Review of minibinder variants against a putative Mip protein

The binder covered a largely nonpolar helical surface, edged by loops, on a putative Mip protein from Actinomycetes. The target sequence used here may be a single domain of that protein.

Target sequence: MSAVAERISIAMEMVQGCERCLQSHIDAARGLRIGEDEIELARHGTSSGPRYAAMIAYGLQVYREPTIISDEQIEALRSHGFSDREIADVDGLVAPNVLTGGFNLVAGLQSDPGHVA

Starting design, 77 residues in four helices: MSELQRRFRRMVREFRREQGEEAFQRVMENMGRRLLADPELLSRLARLMREGARDPAKRDPLVELFAEMFRAAARMQ

Co-folded model of the target and the binder:
């Protein structure tokens, strides 16, 4: 859970464009011993393994276009061995990241979820 | 920073001072719950965030959406 969650977060921050947020998630991924090759793949929204690559792509789609997620896409995640709980955990990751990132961008408050400048 | 964004920042700061940090955290939690329940709202917020991050001149629509969401959540506490 934590390893794929940080990879999804890295992918989202590449799209979102927050350099500070991106660095924070890269640092967290290093703390989990995720290799530099995998961090670079996460920057591009993928992984060397097809299981993690599928879940990262799912997280990006939830972030970008949640209304077009298909039943086929969900079945593909199940075929990679992800439980319905794991899939729902990704949904629950994306919304708070968007909320806190966007709120900090326009409000500039010190109550962010991660590193402080 | 636009005048709209400046007013929003002031409104949030004043809410936190007057109502306290616990009330502020409850408002943030209610906003998050609303996003989890409404995929179209989440999609709209994410798009406005990407646009505002890339170009500060395009932040006012994001500010307006957050202001509406914040005020609605603050009324529900």
């Amino acid at each position: 859970m934590s390893a794929v969650a940080e990879r999804i977060s890295i992918a989202m921050e590449m799209v979102q464009g927050c350099e500070r947020c991106l660095q924070s998630h890269i640092d967290a991924a290093r703390g989990l011993r995720i290799g530099e090759d995998e961090i670079e793949l996460a920057r591009h929204g993928t992984s060397s393994g097809p299981r993690y690559a599928a879940m990262i792509a799912y997280g990006l789609q939830v972030y970008r276009e949640p209304t077009i997620i298909s039943d086929e896409q969900i079945e593909a995640l199940r075929s990679h061995g992800f439980s319905d709980r794991e899939i729902a955990d990704v949904d629950g990751l994306v919304a708070p990241n968007v909320l806190t990132g966007g709120f900090n961008l326009v409000a500039g408050l010190q109550s962010d979820p991660g590193h402080v400048a | 920073m636009s005048e709209l964004q400046r007013r929003f920042r002031r409104m949030v700061r004043e809410f936190r001072r007057e109502q306290g940090e616990e009330a502020f955290q409850r408002v943030m939690e209610n906003m998050g719950r609303r996003l989890l329940a409404d995929p179209e709202l989440l999609s709209r917020l994410a798009r406005l965030m990407r646009e505002g991050a890339r170009d500060p001149a395009k932040r006012d629509p994001l500010v307006e959406l957050f202001a509406e969401m914040f005020r609605a959540a603050a009324r529900m506490q």

All structures and binding effects here were computed, so experiments might show otherwise. Each mutant was made from the best design so far and compared with it. Target residues are identified as such, and all others belong to the binder.

Mutant 1. V12→R/R16→Y changed helix 1, where V12 lay against target F103 and L109 and R16 only grazed target L109. The model said the pair greatly weakened the interface, and it was dropped. No reliable bound arrangement emerged. A charge beside nonpolar target residues was a plausible cause, but neither swap was tested alone.

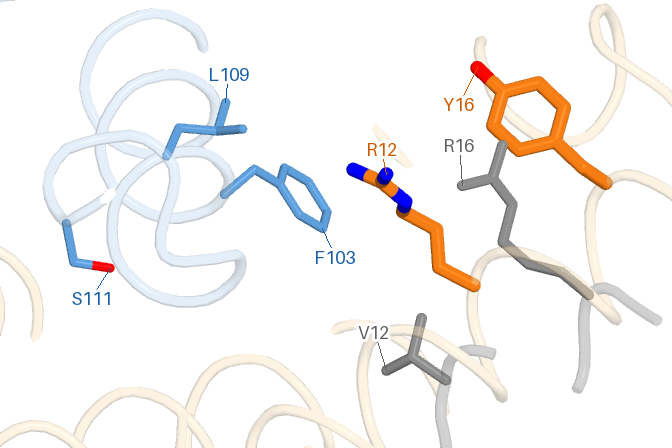
V12→R/R16→Y near target F103, L109 and S111, with old side chains in gray, new ones in orange and target residues in blue. The close-ups each come from a single predicted structure, whose polar contacts are dashed; the text goes by what most predictions agree on, which may be fewer bonds.

Mutant 2. A53→Q lengthened a helix 3 residue that scarcely reached target L105. The predicted binding outcome was a gain, and the swap was kept. Q53 rested on target G17 and L105, while V12 lost touch with target L109. The longer side chain probably bridged a gap that alanine left open.

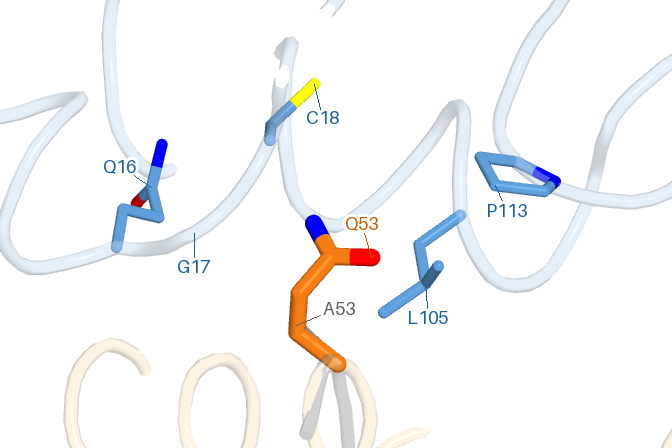
A53→Q beside target Q16, G17, C18 and L105.

Mutant 3. A46→S/Q53→N altered helix 3, where A46 touched target Y63 and Q53 met target G17 and L105. The computed verdict on binding was neutral, and the pair was not adopted. S46 retained its contact and hydrogen-bonded to the backbone of target Y63. N53 bonded to the backbone of target Q16 but gave up glutamine's packing, so gains and losses may have cancelled.

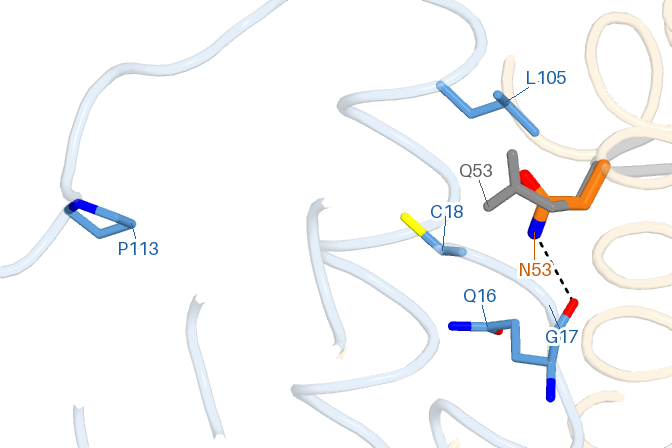
Q53→N beside target Q16, G17, C18 and L105.

Mutant 4. E40→W replaced a helix 3 glutamate that leaned on target T67. Predicted affinity held steady, and E40 stayed. Tryptophan touched the same threonine and found no further partner, which suggested that its large ring had little to cover at this edge of the site.

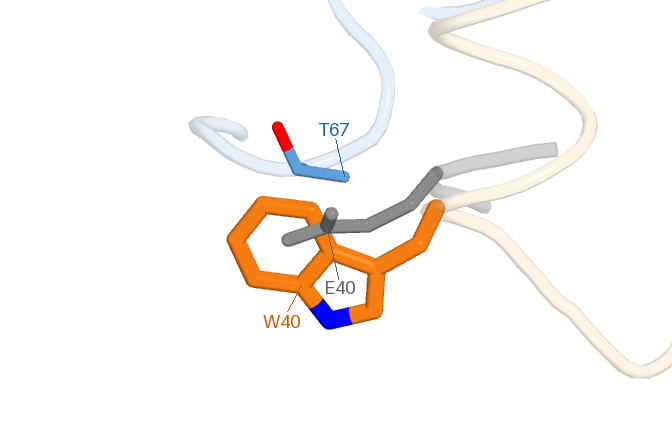
E40→W next to target T67.

Mutant 5. S43→A/M49→I changed helix 3, where S43 met target P66 and M49 lay across target Q16, V98, G101 and G102. This binder was predicted to stick better than the best design so far, and both swaps were carried forward. A43 still met target P66, and I49 kept methionine's partners except target G101. Alanine's preference for helices or isoleucine's lower flexibility could have helped, but their effects were not separated.

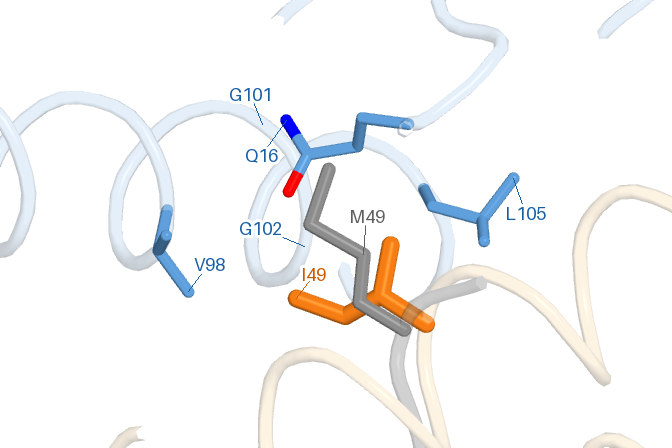
M49→I among target Q16, V98, G101 and G102.

Mutant 6. F8→M/E40→R replaced a helix 1 ring that touched target F103, V106 and A107, along with a glutamate that now only brushed target T67. The model left binding about unchanged, and neither swap was kept. M8 lost target F103, while R40 settled on target T67 and A46 reached target V98. These small shifts may have offset one another.

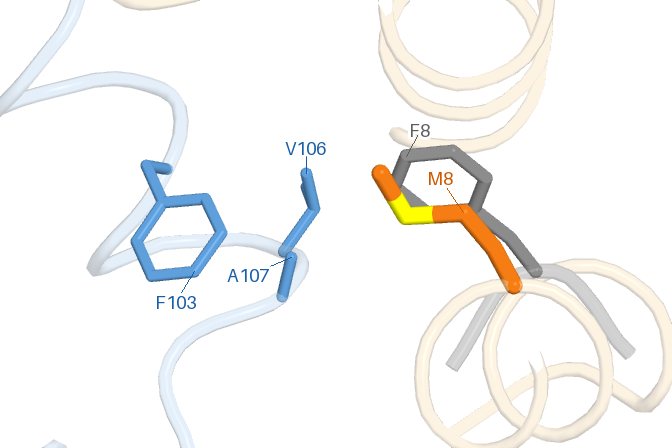
F8→M near target F103, V106 and A107.

Mutant 7. R9→M/Q53→L/F66→M spanned three helices. R9 had touched target A107, and Q53 had rested on target G17 and L105, by now with a hydrogen bond to that glycine's backbone. F66, in helix 4, had covered target L99, G102, F103 and V106. The result was a gain in predicted binding, and all three swaps were kept. M9 stayed on target A107, L53 spread over target Q16, G17, C18 and L105 without the hydrogen bond, and M66 touched only target G102 and F103. Nearby, L36 shifted to target D91. The nonpolar fit may have improved, but this mutant could not assign credit to any one swap.

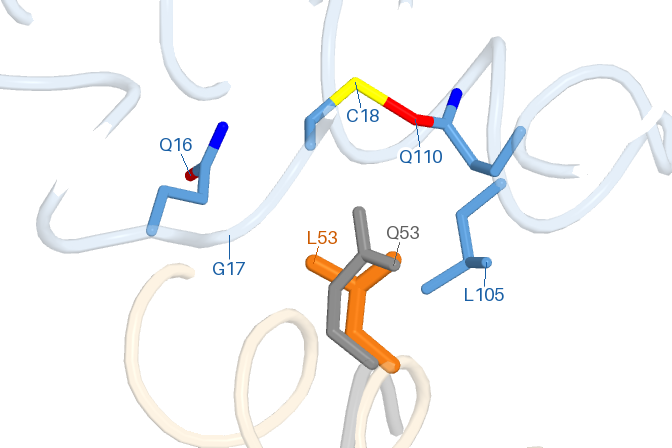
Q53→L beside target Q16, G17, C18 and L105.

Mutant 8. Q5→W replaced a helix 1 glutamine that lay on target V106 and hydrogen-bonded to its backbone. The modelled verdict was strongly unfavorable, so Q5 remained. Tryptophan turned instead to target L109, Q110 and P113, and R59 moved from target L105 to target L109. The new packing apparently could not make up for the lost bond and contacts.

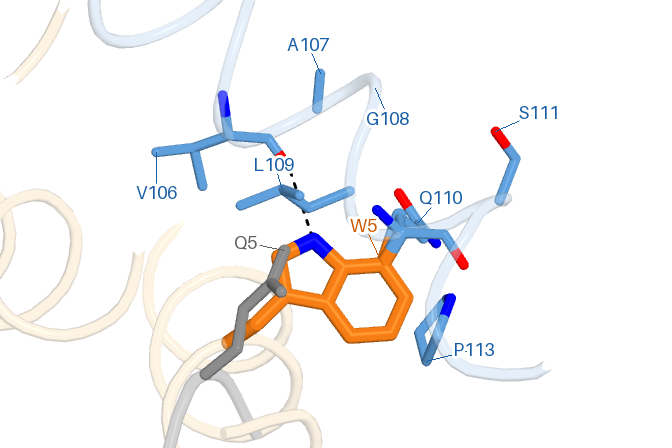
Q5→W near target V106, L109, Q110 and P113.

Mutant 9. L35→Y/I49→W enlarged a helix 2 residue on target L99 and a helix 3 residue on target Q16, V98 and G102. Predicted affinity fell sharply, and the pair was discarded. Y35 bonded to the backbone of target A95, while W49 added target Y63, G101 and L105 but left target V98. M28 also lost target L99. One or both rings may have been too bulky for the helices to sit closely.

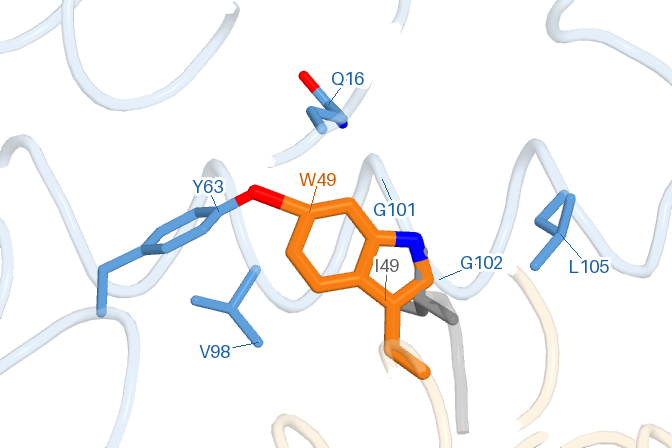
I49→W among target Q16, Y63, V98, G101, G102 and L105.

Mutant 10. M66→G removed the side chain resting on target G102 and F103. The mutant was expected to stick less well than the best design so far, and M66 was retained. G66 hardly reached target F103, and L62 lost target L105. Despite new contacts elsewhere, glycine probably left a cavity and may have loosened helix 4.

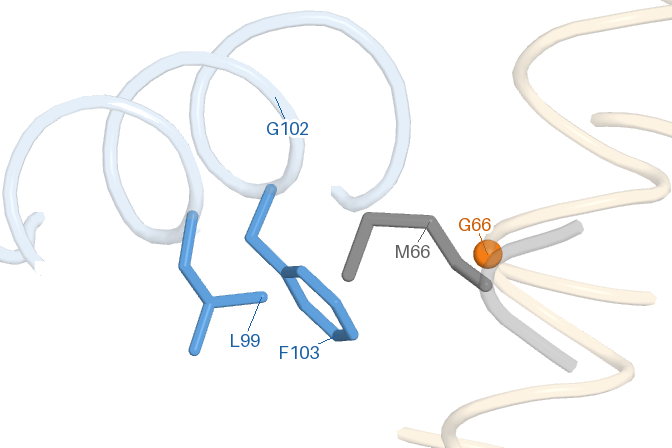
M66→G opposite target L99, G102 and F103.

Mutant 11. R50→F replaced a helix 3 arginine that touched target Q16 and hydrogen-bonded to target Y63. The model reported a much weaker interface, and the swap was rejected. Phenylalanine lay against target V15, Y63 and R64 but could not supply that bond. A46 also lost target Y63 and I49 lost target Q16, suggesting that the ring unsettled its neighbors.

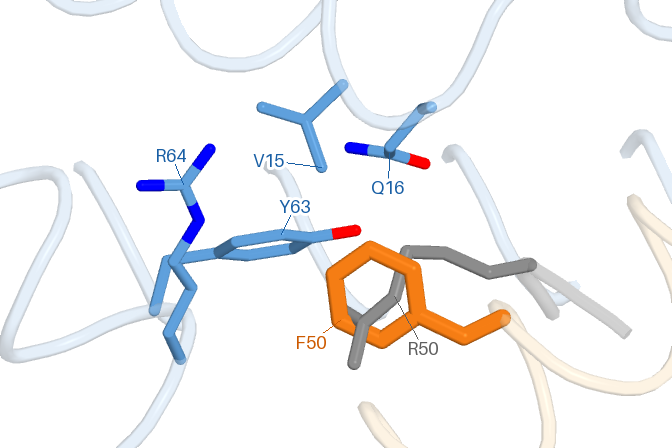
R50→F near target V15, Q16, Y63 and R64.

Mutant 12. P39→N changed a proline early in helix 3 that sat against target P66 and T67. The computed outcome was a loss in binding, so P39 stayed. Asparagine kept those partners and bonded to the backbone of target P66, so the contacts did not explain the result. Proline's rigidity may have helped position the helix.

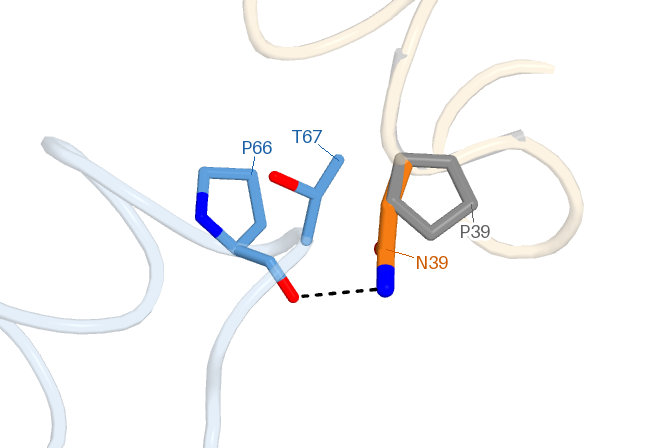
P39→N next to target P66 and T67.

Mutant 13. A46→V enlarged the alanine touching target Y63. The predicted verdict was heavily unfavorable, and alanine was kept. Valine held that contact and added target V98. Since serine had been tolerated in mutant 3, the space probably admitted a small side chain but not a branched one.

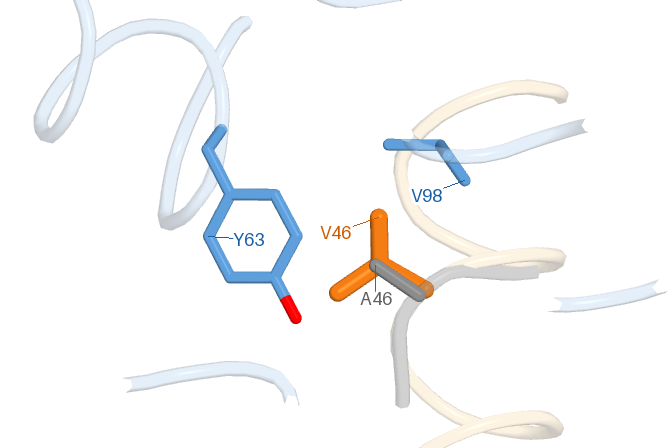
A46→V with target Y63 and V98.

Mutant 14. M31→V shortened a helix 2 residue lying on target L99. Modelled affinity stayed about level, and the swap was not carried forward. Valine still reached the same leucine, so a smaller nonpolar side chain seemed sufficient here.

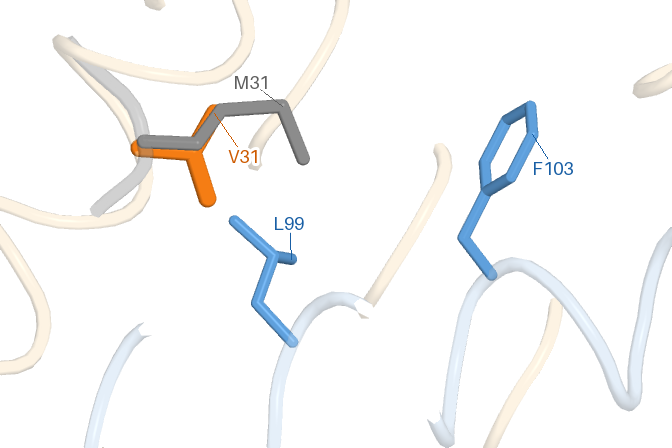
M31→V near target L99 and F103.

Mutant 15. F8→R/L35→S/L36→F changed residues that touched, respectively, target F103 and V106, target L99, and target D91. This binder was predicted to stick far worse than the best design so far and was set aside. It could not be placed on the target with confidence. Polar groups facing the nonpolar patch were a likely cause, although the larger F36 could have contributed.

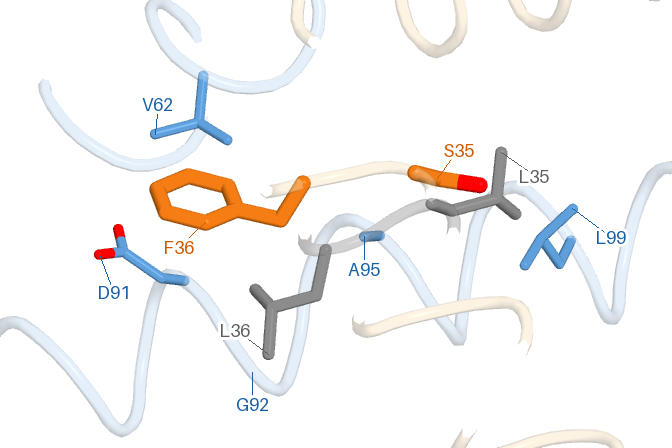
L35→S/L36→F near target D91, G92, A95 and L99.

Mutant 16. P39→Q exchanged the proline on target P66 and T67 for glutamine. According to the model, the interface weakened, and proline was retained. Q39 touched only target P66, while L42 lost that residue and L36 lost target D91. As with asparagine, a flexible amide seemed a poor substitute for the rigid ring.

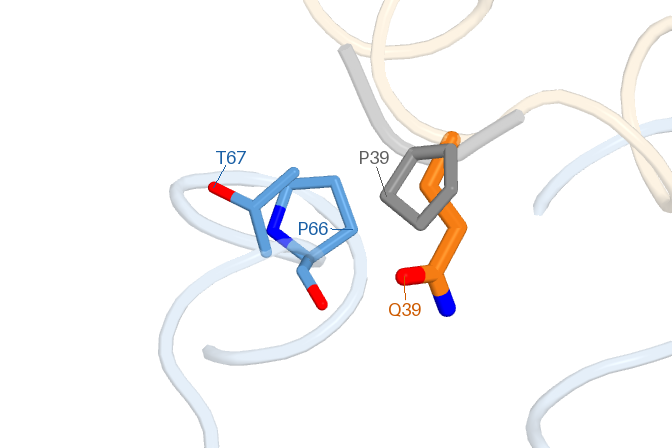
P39→Q next to target P66 and T67.

Mutant 17. V63→I/M66→F enlarged two helix 4 residues, V63 on target V106 and M66 on target G102 and F103. The predicted outcome was a loss in binding, and neither swap was adopted. I63 kept its partner, and F66 regained target L99 and V106. Broader contact may have brought crowding. The result was consistent with a preference for M66, but the isoleucine could also have been responsible.

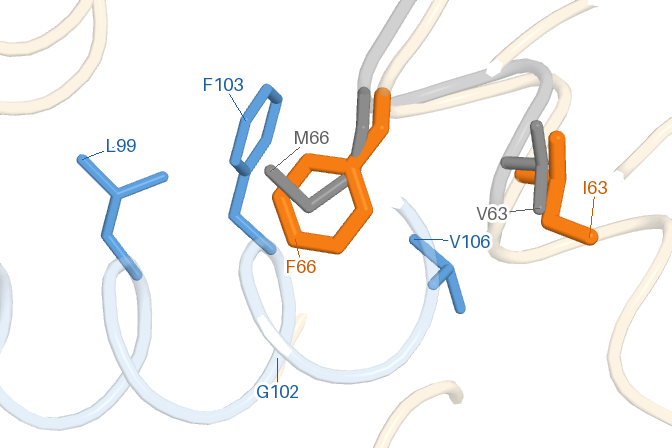
V63→I/M66→F opposite target L99, G102, F103 and V106.

Mutant 18. L53→Q restored glutamine where leucine lay on target Q16, G17, C18 and L105. The computed binding verdict was favorable, and this became the best design so far. Q53 touched only target G17 and L105 but recovered the hydrogen bond to the glycine's backbone, which probably suited this loop better than wider nonpolar contact. The gain in mutant 7 therefore likely came from R9→M, F66→M or both.

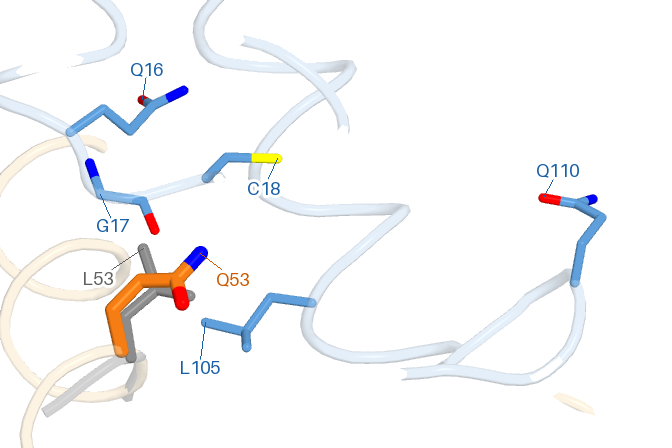
L53→Q beside target Q16, G17, C18 and L105.

Mutant 19. P39→Y/M66→H replaced the proline against target P66 and T67 and the methionine against target G102 and F103. Predicted affinity dropped steeply, and the pair was rejected. Y39 met target P66 and I69 and hydrogen-bonded to target D91, H66 added target V106, and Q53 lost its bond to target G17. Losing proline, burying a polar histidine or both may have outweighed the new contacts.

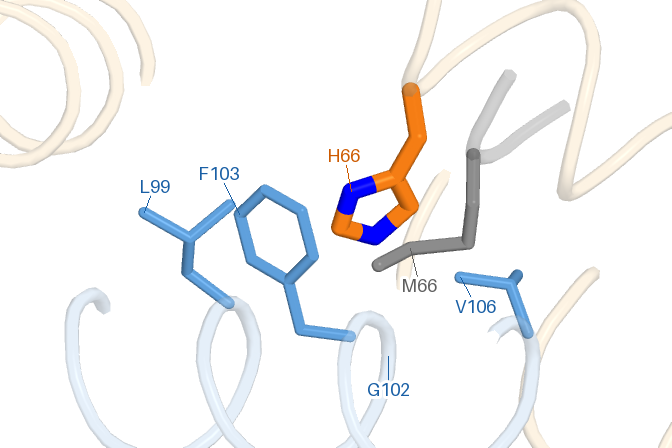
M66→H opposite target L99, G102, F103 and V106.

The best design overall was mutant 18, which differed from the start by R9→M/S43→A/M49→I/A53→Q/F66→M. It was predicted to bind far better than the start, with a confidently modelled interface.

Final sequence: MSELQRRFMRMVREFRREQGEEAFQRVMENMGRRLLADPELLARLARLIREGQRDPAKRDPLVELMAEMFRAAARMQ

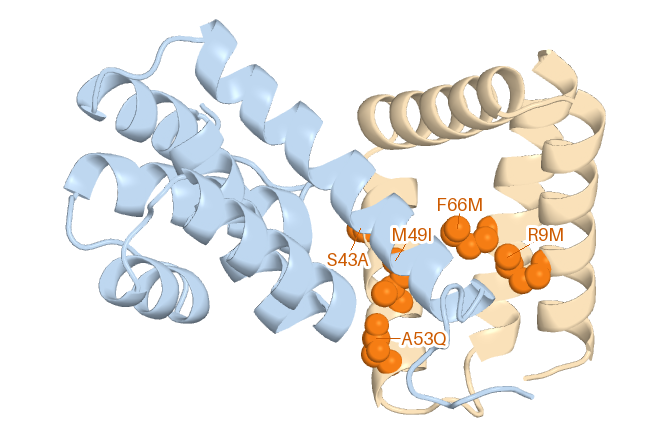
The final complex, with the target in pale blue, the binder in pale orange and side chains that differ from the start as orange spheres.

On this target, the predictions favored nonpolar cover for the helix bearing target V98, L99, G102, F103 and V106. The binder supplied it chiefly through F8, V12, M28, M31, L35, L42, I49, V63 and M66. Medium-sized side chains appeared to suit positions 49 and 66, although both arrived alongside other swaps, and position 31 accepted valine. Around this core, the predictions favored hydrogen-bonding side chains: Q5 to the backbone of target V106, R50 to target Y63, and Q53 to the backbone of target G17. They also favored proline at 39 and a small residue at 46, while position 40 tolerated very different side chains.

The predictions argued against aromatic rings at 5 or 50, valine at 46 and glycine at 66. Combined swaps also cast suspicion on charged or polar residues at 8, 12, 35 and 66, and on large rings at 35 and 49. Extra contacts were a poor guide, since several mutants gained them while losing predicted affinity.